Interviewer: What is the target, and where does the binder sit?

Designer: It is a phage protein from Streptococcus hyointestinalis. The binder, an antibody Fv, covers its N-terminal helix, neighbouring strands rich in aromatic residues, and nearby loops. All structures and effects on binding described here are computed predictions, not laboratory measurements.

Interviewer: The target sequence is: MTNEEIEELLSHLKELVARDAFYTVLRGGRKVAIKNELIKKVVPSLKVSDFNKKELDYNGSGEYIFVFITQEGMKFYIKFKFVFNKGKEKVKFISFHYAELRNA

The starting design is: VH: EVQLVESGGGLVQPGGSLRLSCAASGYTFSDYEIHWVRQAPGKGLEWIGGILPENGRTIFSPKFKGRFTISADTSKNTAYLQMNSLRAEDTAVYYCARTFLLRSFWYWGQGTLVTVSS VL: DIQMTQSPSSLSASVGDRVTITCRASSSDDNIILHWYQQKPGKAPKLLIYSASRLKSGVPSRFSGSRSGTDFTLTISSLQPEDFATYYCQQIDYSSGISTFGQGTKVEIK

Numbering is sequential along each chain, not by an antibody scheme. Binder residues are marked heavy or light, and all others are the target's. The reference is the best design so far.

Heavy Leu101 nestles among target Glu8, Leu9, Phe66 and Phe82, while light Leu55 grazes Glu8. Would heavy L101F/light L55W likely compromise the binder's hold?

Designer: Yes, likely by a large margin. The mutant cannot be placed reliably, so its contacts offer no explanation. Either larger ring might crowd its surroundings.

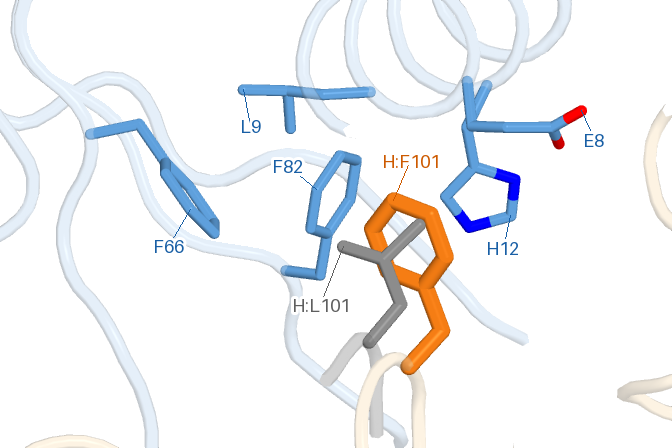
Heavy L101F beside target Glu8, Leu9, His12, Phe66 and Phe82, with the old side chain gray, the new one orange and target residues blue. Dashes in these pictures mark polar contacts in a single prediction; the text follows the consensus of the predictions, so the two can differ.

Interviewer: Heavy Tyr32 rests against target Lys54 and Tyr64, and heavy Leu102 against Phe84. How is binding affected by heavy Y32F/L102M?

Designer: Positively, in the prediction, so this becomes the reference. Heavy Phe32 keeps those partners without a hydroxyl, and heavy Met102 reaches Glu89 as well as Phe84. Heavy Asp31 now meets Lys54 and heavy Leu101 meets His12, though light Arg54 loses its hydrogen bond to His12. Closer packing may explain the gain, which could come from either substitution.

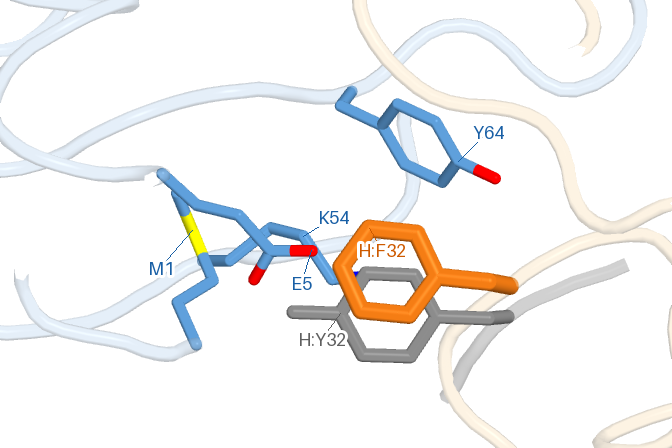
Heavy Y32F beside target Met1, Glu5, Lys54 and Tyr64.

Interviewer: With heavy Phe32 against target Lys54 and Tyr64, and light Leu55 skimming Glu8, how does heavy F32L/light L55Y compare in affinity?

Designer: It is predicted to fall short of the reference. Heavy Leu32 keeps Tyr64 but loses Lys54, light Tyr55 still hardly reaches Glu8, and heavy Tyr107 loses its hydrogen bond to Glu5. A flat ring may span Lys54 and Tyr64 better than leucine does.

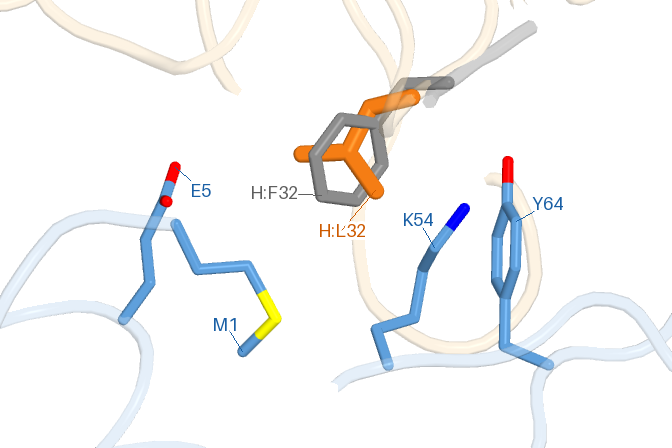
Heavy F32L beside target Met1, Glu5, Lys54 and Tyr64.

Interviewer: Light Ser51 hydrogen-bonds to target Glu89, and light Arg54 now does so to Ser11. Does light S51Y/R54P make a weaker binder?

Designer: Yes, a far weaker one as modelled, with no dependable placement. Tyrosine may not fit where serine does, and proline may distort the loop.

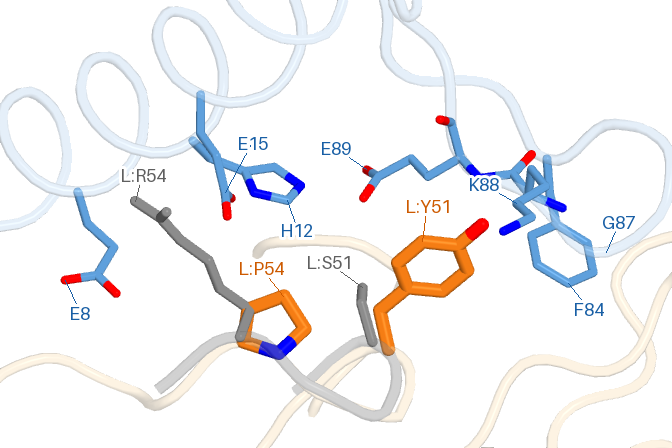
Light S51Y/R54P beside target Glu8, His12, Glu15, Phe84 and Glu89.

Interviewer: Light Tyr94 hydrogen-bonds to target Glu63 and lies against Val83 and Phe84, while light Leu55 just brushes Glu8. Following light L55F/Y94G, how does binding compare?

Designer: The mutant is expected to bind worse than the reference. Light Gly94 makes no lasting contact, and light Phe55 remains marginal. Removing a side chain that offers both a ring and a hydroxyl is the likelier cost.

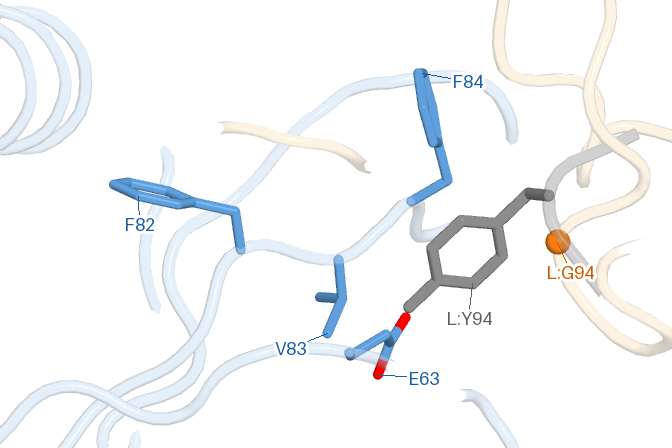
Light Y94G beside target Glu63, Phe82, Val83 and Phe84.

Interviewer: Heavy Phe100 covers target Met1 and Glu5, and light Ser57 hydrogen-bonds to Glu8. Would heavy F100H/light S57I compromise the hold?

Designer: Yes, the predicted hold loosens. Heavy His100 bonds to the Glu5 backbone but leaves Met1. Light Ile57 touches Glu7 and Glu8 and keeps its backbone hydrogen bond, but cannot make serine's side-chain one. Heavy Phe32 also loses Tyr64. The new contacts apparently do not repay these losses.

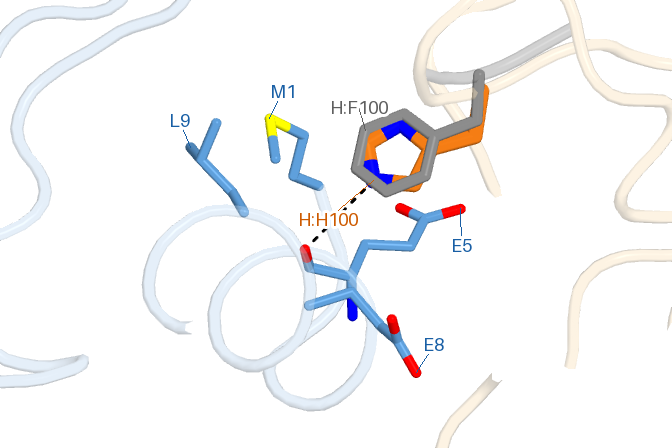
Heavy F100H beside target Met1, Glu5, Glu8 and Leu9.

Interviewer: Heavy Thr99 hydrogen-bonds to target Tyr64, and heavy Arg103 to the Ser61 backbone. How is binding affected by heavy T99F/R103T?

Designer: Negatively, and the computed drop is large. Heavy Phe99 touches Tyr64 without a hydrogen bond, and heavy Thr103 has no stable partner. Heavy Leu101 and light Tyr50 also slip off His12. Losing these polar anchors may unsettle the loop, as may the added bulk.

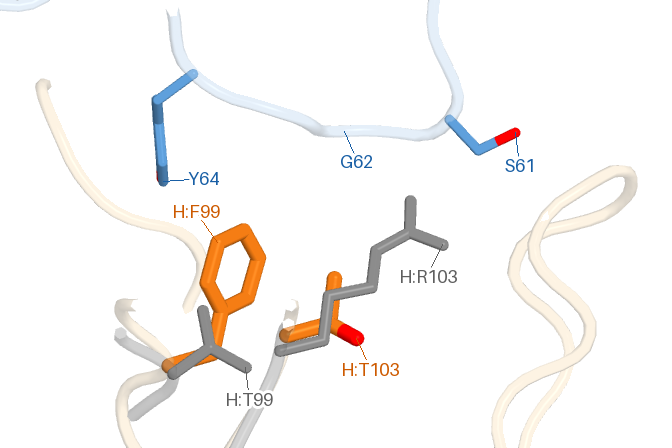
Heavy T99F/R103T beside target Ser61, Gly62 and Tyr64.

Interviewer: Heavy T99D alone replaces that threonine bonded to target Tyr64. How does its affinity compare?

Designer: It outperforms the reference in the prediction and takes its place. Heavy Asp99 keeps the hydrogen bond and also presses against Tyr64, although heavy Leu101 loses His12. A carboxylate is a good acceptor for a tyrosine hydroxyl, which plausibly explains the gain.

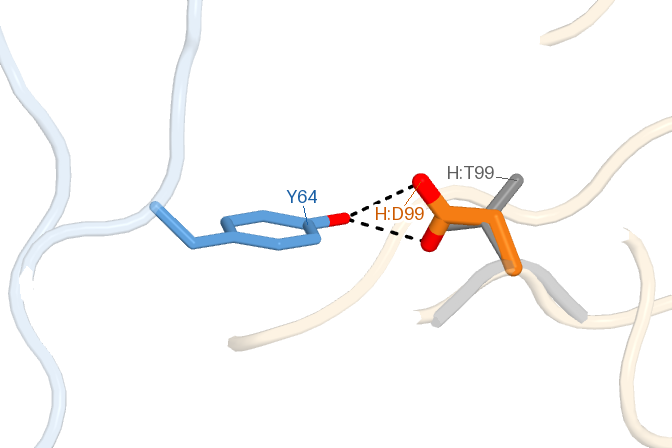
Heavy T99D beside target Tyr64.

Interviewer: Heavy Trp106 leans on target Glu8. In this reference, light Arg54 contacts Ser11 and His12 and forms a salt bridge with Glu15. Does heavy W106Y/light R54T make a weaker binder?

Designer: Not weaker; it is predicted to be stronger, and becomes the reference. Heavy Tyr106 keeps Glu8, while light Thr54 retains only His12. Heavy Phe100 gains Glu8, and heavy Leu101 regains His12. Together, the smaller side chains may let the helix settle closer, outweighing the lost salt bridge.

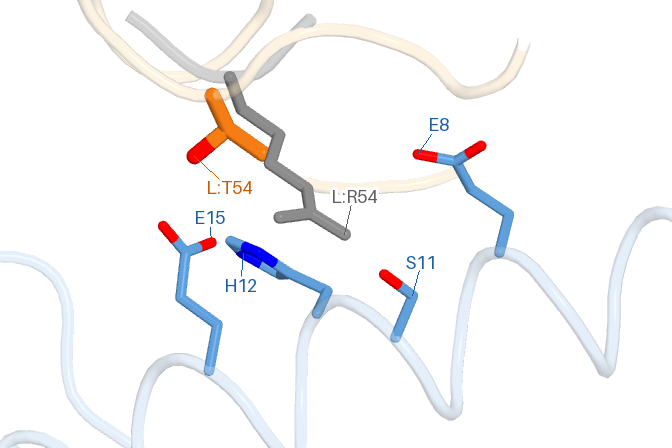
Light R54T beside target Glu8, Ser11, His12 and Glu15.

Interviewer: Heavy Leu101 now sits among target Glu8, Leu9, His12, Phe66 and Phe82, with heavy Tyr106 against Glu8. Following heavy L101Q/Y106F, how does binding compare?

Designer: Modelled binding is far worse. Heavy Gln101 keeps only Phe82, and heavy Met102 loses Phe84 and Glu89, whereas heavy Phe106 still meets Glu8. That points to a polar amide suiting this largely hydrophobic pocket poorly, though the missing hydroxyl may contribute.

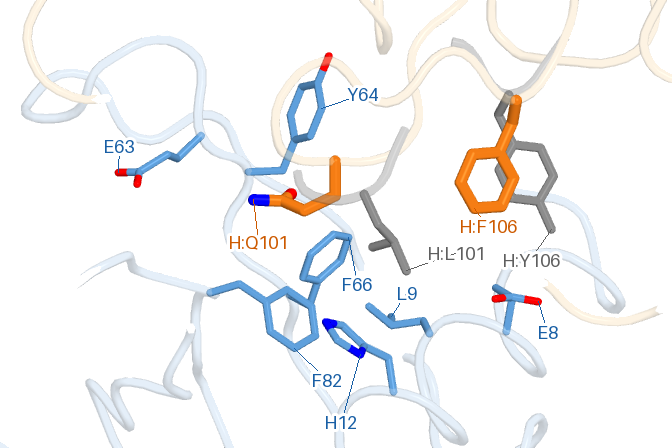
Heavy L101Q/Y106F beside target Glu8, Leu9, His12, Phe66 and Phe82.

Interviewer: Light Tyr50, in the framework, hydrogen-bonds to target Glu8 and lies against it and His12. Would light Y50W compromise the hold?

Designer: Yes, severely, by the prediction. Light Trp50 keeps only His12, heavy Leu101 loses Glu8 and His12, and light Thr54 loses His12. Tryptophan lacks the hydroxyl, and its larger ring probably pushes the helix away.

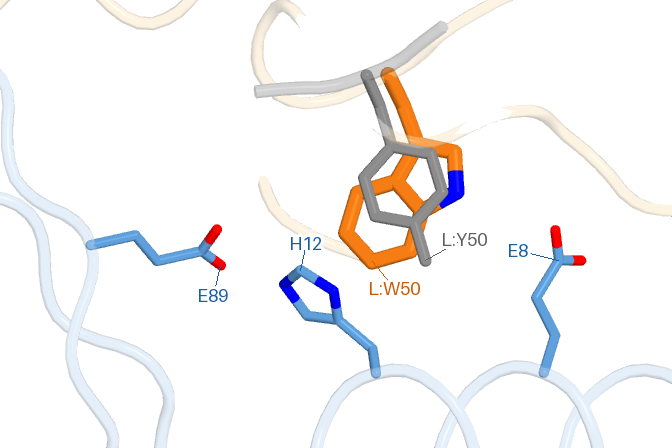
Light Y50W beside target Glu8, His12 and Glu89.

Interviewer: Heavy Asp99 bonds to and presses against target Tyr64, and heavy Leu101 fills its pocket between helix and strands. How is binding affected by heavy D99T/L101M?

Designer: Negatively, as computed. Heavy Thr99 retains just the hydrogen bond, and heavy Met101 loses Glu8 and Phe66. Undoing the favourable aspartate probably costs something, and methionine may fill the pocket less well than branched leucine.

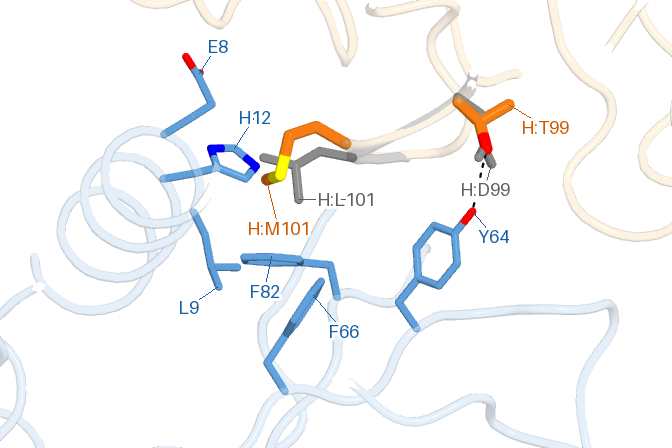
Heavy D99T/L101M beside target Glu8, Leu9, His12, Tyr64, Phe66 and Phe82.

Interviewer: Heavy Asp99 holds target Tyr64, while light Lys56 scarcely reaches Glu8. How does heavy D99V/light K56H compare in affinity?

Designer: Its predicted affinity falls short of the reference. Light His56 and heavy Tyr106 gain hydrogen bonds to Glu8, but heavy Val99 lets go of Tyr64. This again suggests that Tyr64 prefers a polar partner there.

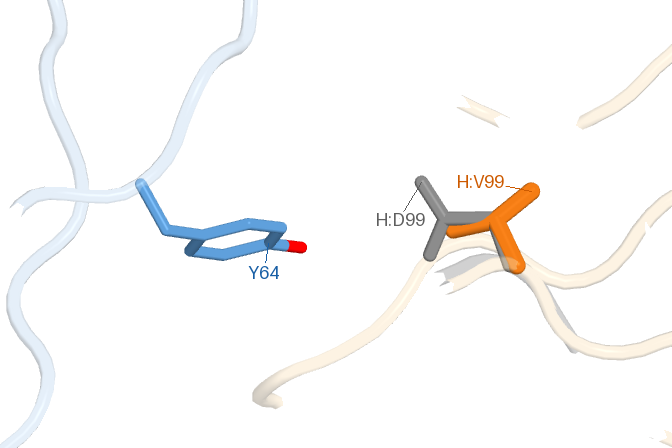
Heavy D99V beside target Tyr64.

Interviewer: Heavy Phe32 now touches target Met1, Lys54 and Tyr64, and heavy Tyr106 touches Glu8. Does heavy F32Y/Y106G make a weaker binder?

Designer: Yes, much weaker in the prediction, with no trustworthy pose to inspect. The starting design accommodates heavy Tyr32, so suspicion falls more on the glycine, which removes a ring and may slacken the loop.

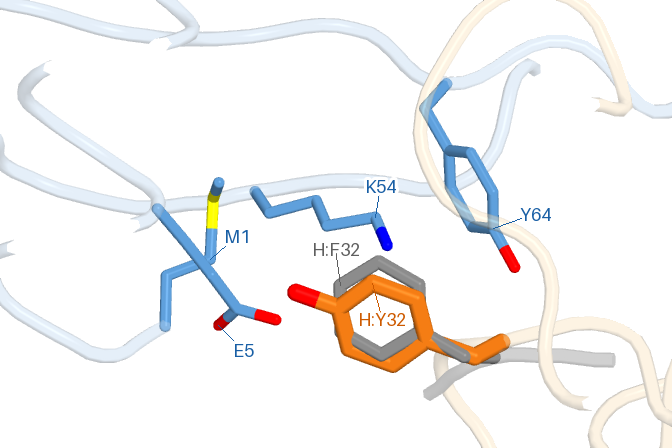
Heavy F32Y beside target Met1, Glu5, Lys54 and Tyr64.

Interviewer: Heavy Met102 contacts target Phe82, Phe84 and Glu89. Light Asp30 touches Lys86 and bonds backbone to backbone with Gly87. Following heavy M102L/light D30G, how does binding compare?

Designer: The mutant is expected to bind comparably, and the reference stays. Heavy Leu102 keeps Phe82 and Glu89, and light Gly30 has no persistent contact. The lost contacts seem dispensable, unless the substitutions offset each other.

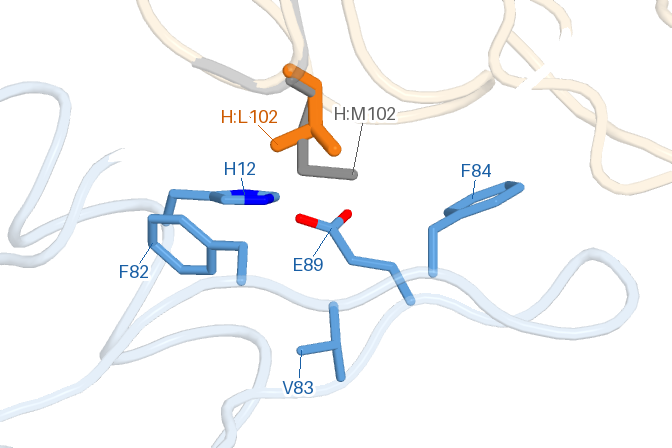
Heavy M102L beside target His12, Phe82, Val83, Phe84 and Glu89.

Interviewer: Which design is best overall?

Designer: The one carrying heavy Y32F/T99D/L102M/W106Y and light R54T, predicted to bind far better than the start. Its sequence is: VH: EVQLVESGGGLVQPGGSLRLSCAASGYTFSDFEIHWVRQAPGKGLEWIGGILPENGRTIFSPKFKGRFTISADTSKNTAYLQMNSLRAEDTAVYYCARDFLMRSFYYWGQGTLVTVSS VL: DIQMTQSPSSLSASVGDRVTITCRASSSDDNIILHWYQQKPGKAPKLLIYSASTLKSGVPSRFSGSRSGTDFTLTISSLQPEDFATYYCQQIDYSSGISTFGQGTKVEIK

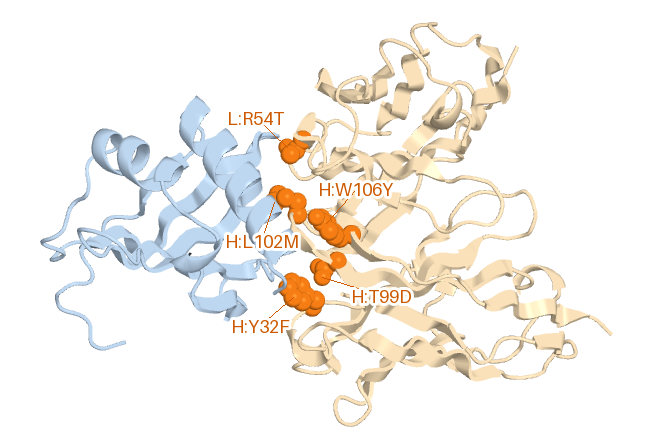
The final complex, with the target pale blue, the binder pale orange and side chains that differ from the start as orange spheres.

Interviewer: What does this target want from a binder?

Designer: The predictions favour a hydrophobic centre, with heavy Leu101 between the helix and target Phe66 and Phe82, and heavy Phe100 over Met1 and Glu5. Target Tyr64 is best served by heavy Asp99 as a hydrogen-bond partner and a ring at heavy position 32. Light Tyr50 and light Tyr94 combine packing with hydrogen bonds to Glu8 and Glu63 respectively, while heavy Arg98 pairs with Glu5 and heavy Arg103 reaches the Ser61 backbone. Beside the helix, the smaller heavy Tyr106 and light Thr54 are favoured as a pair, and heavy position 102 appears to accept methionine or leucine.

The predictions argue most directly against tryptophan at light position 50. Less certainly, because the evidence comes from paired substitutions, they disfavour replacing heavy Leu101 or heavy Phe100, a nonpolar residue at heavy position 99, glycine in place of interface rings, and added bulk at light position 51 with proline at light position 54.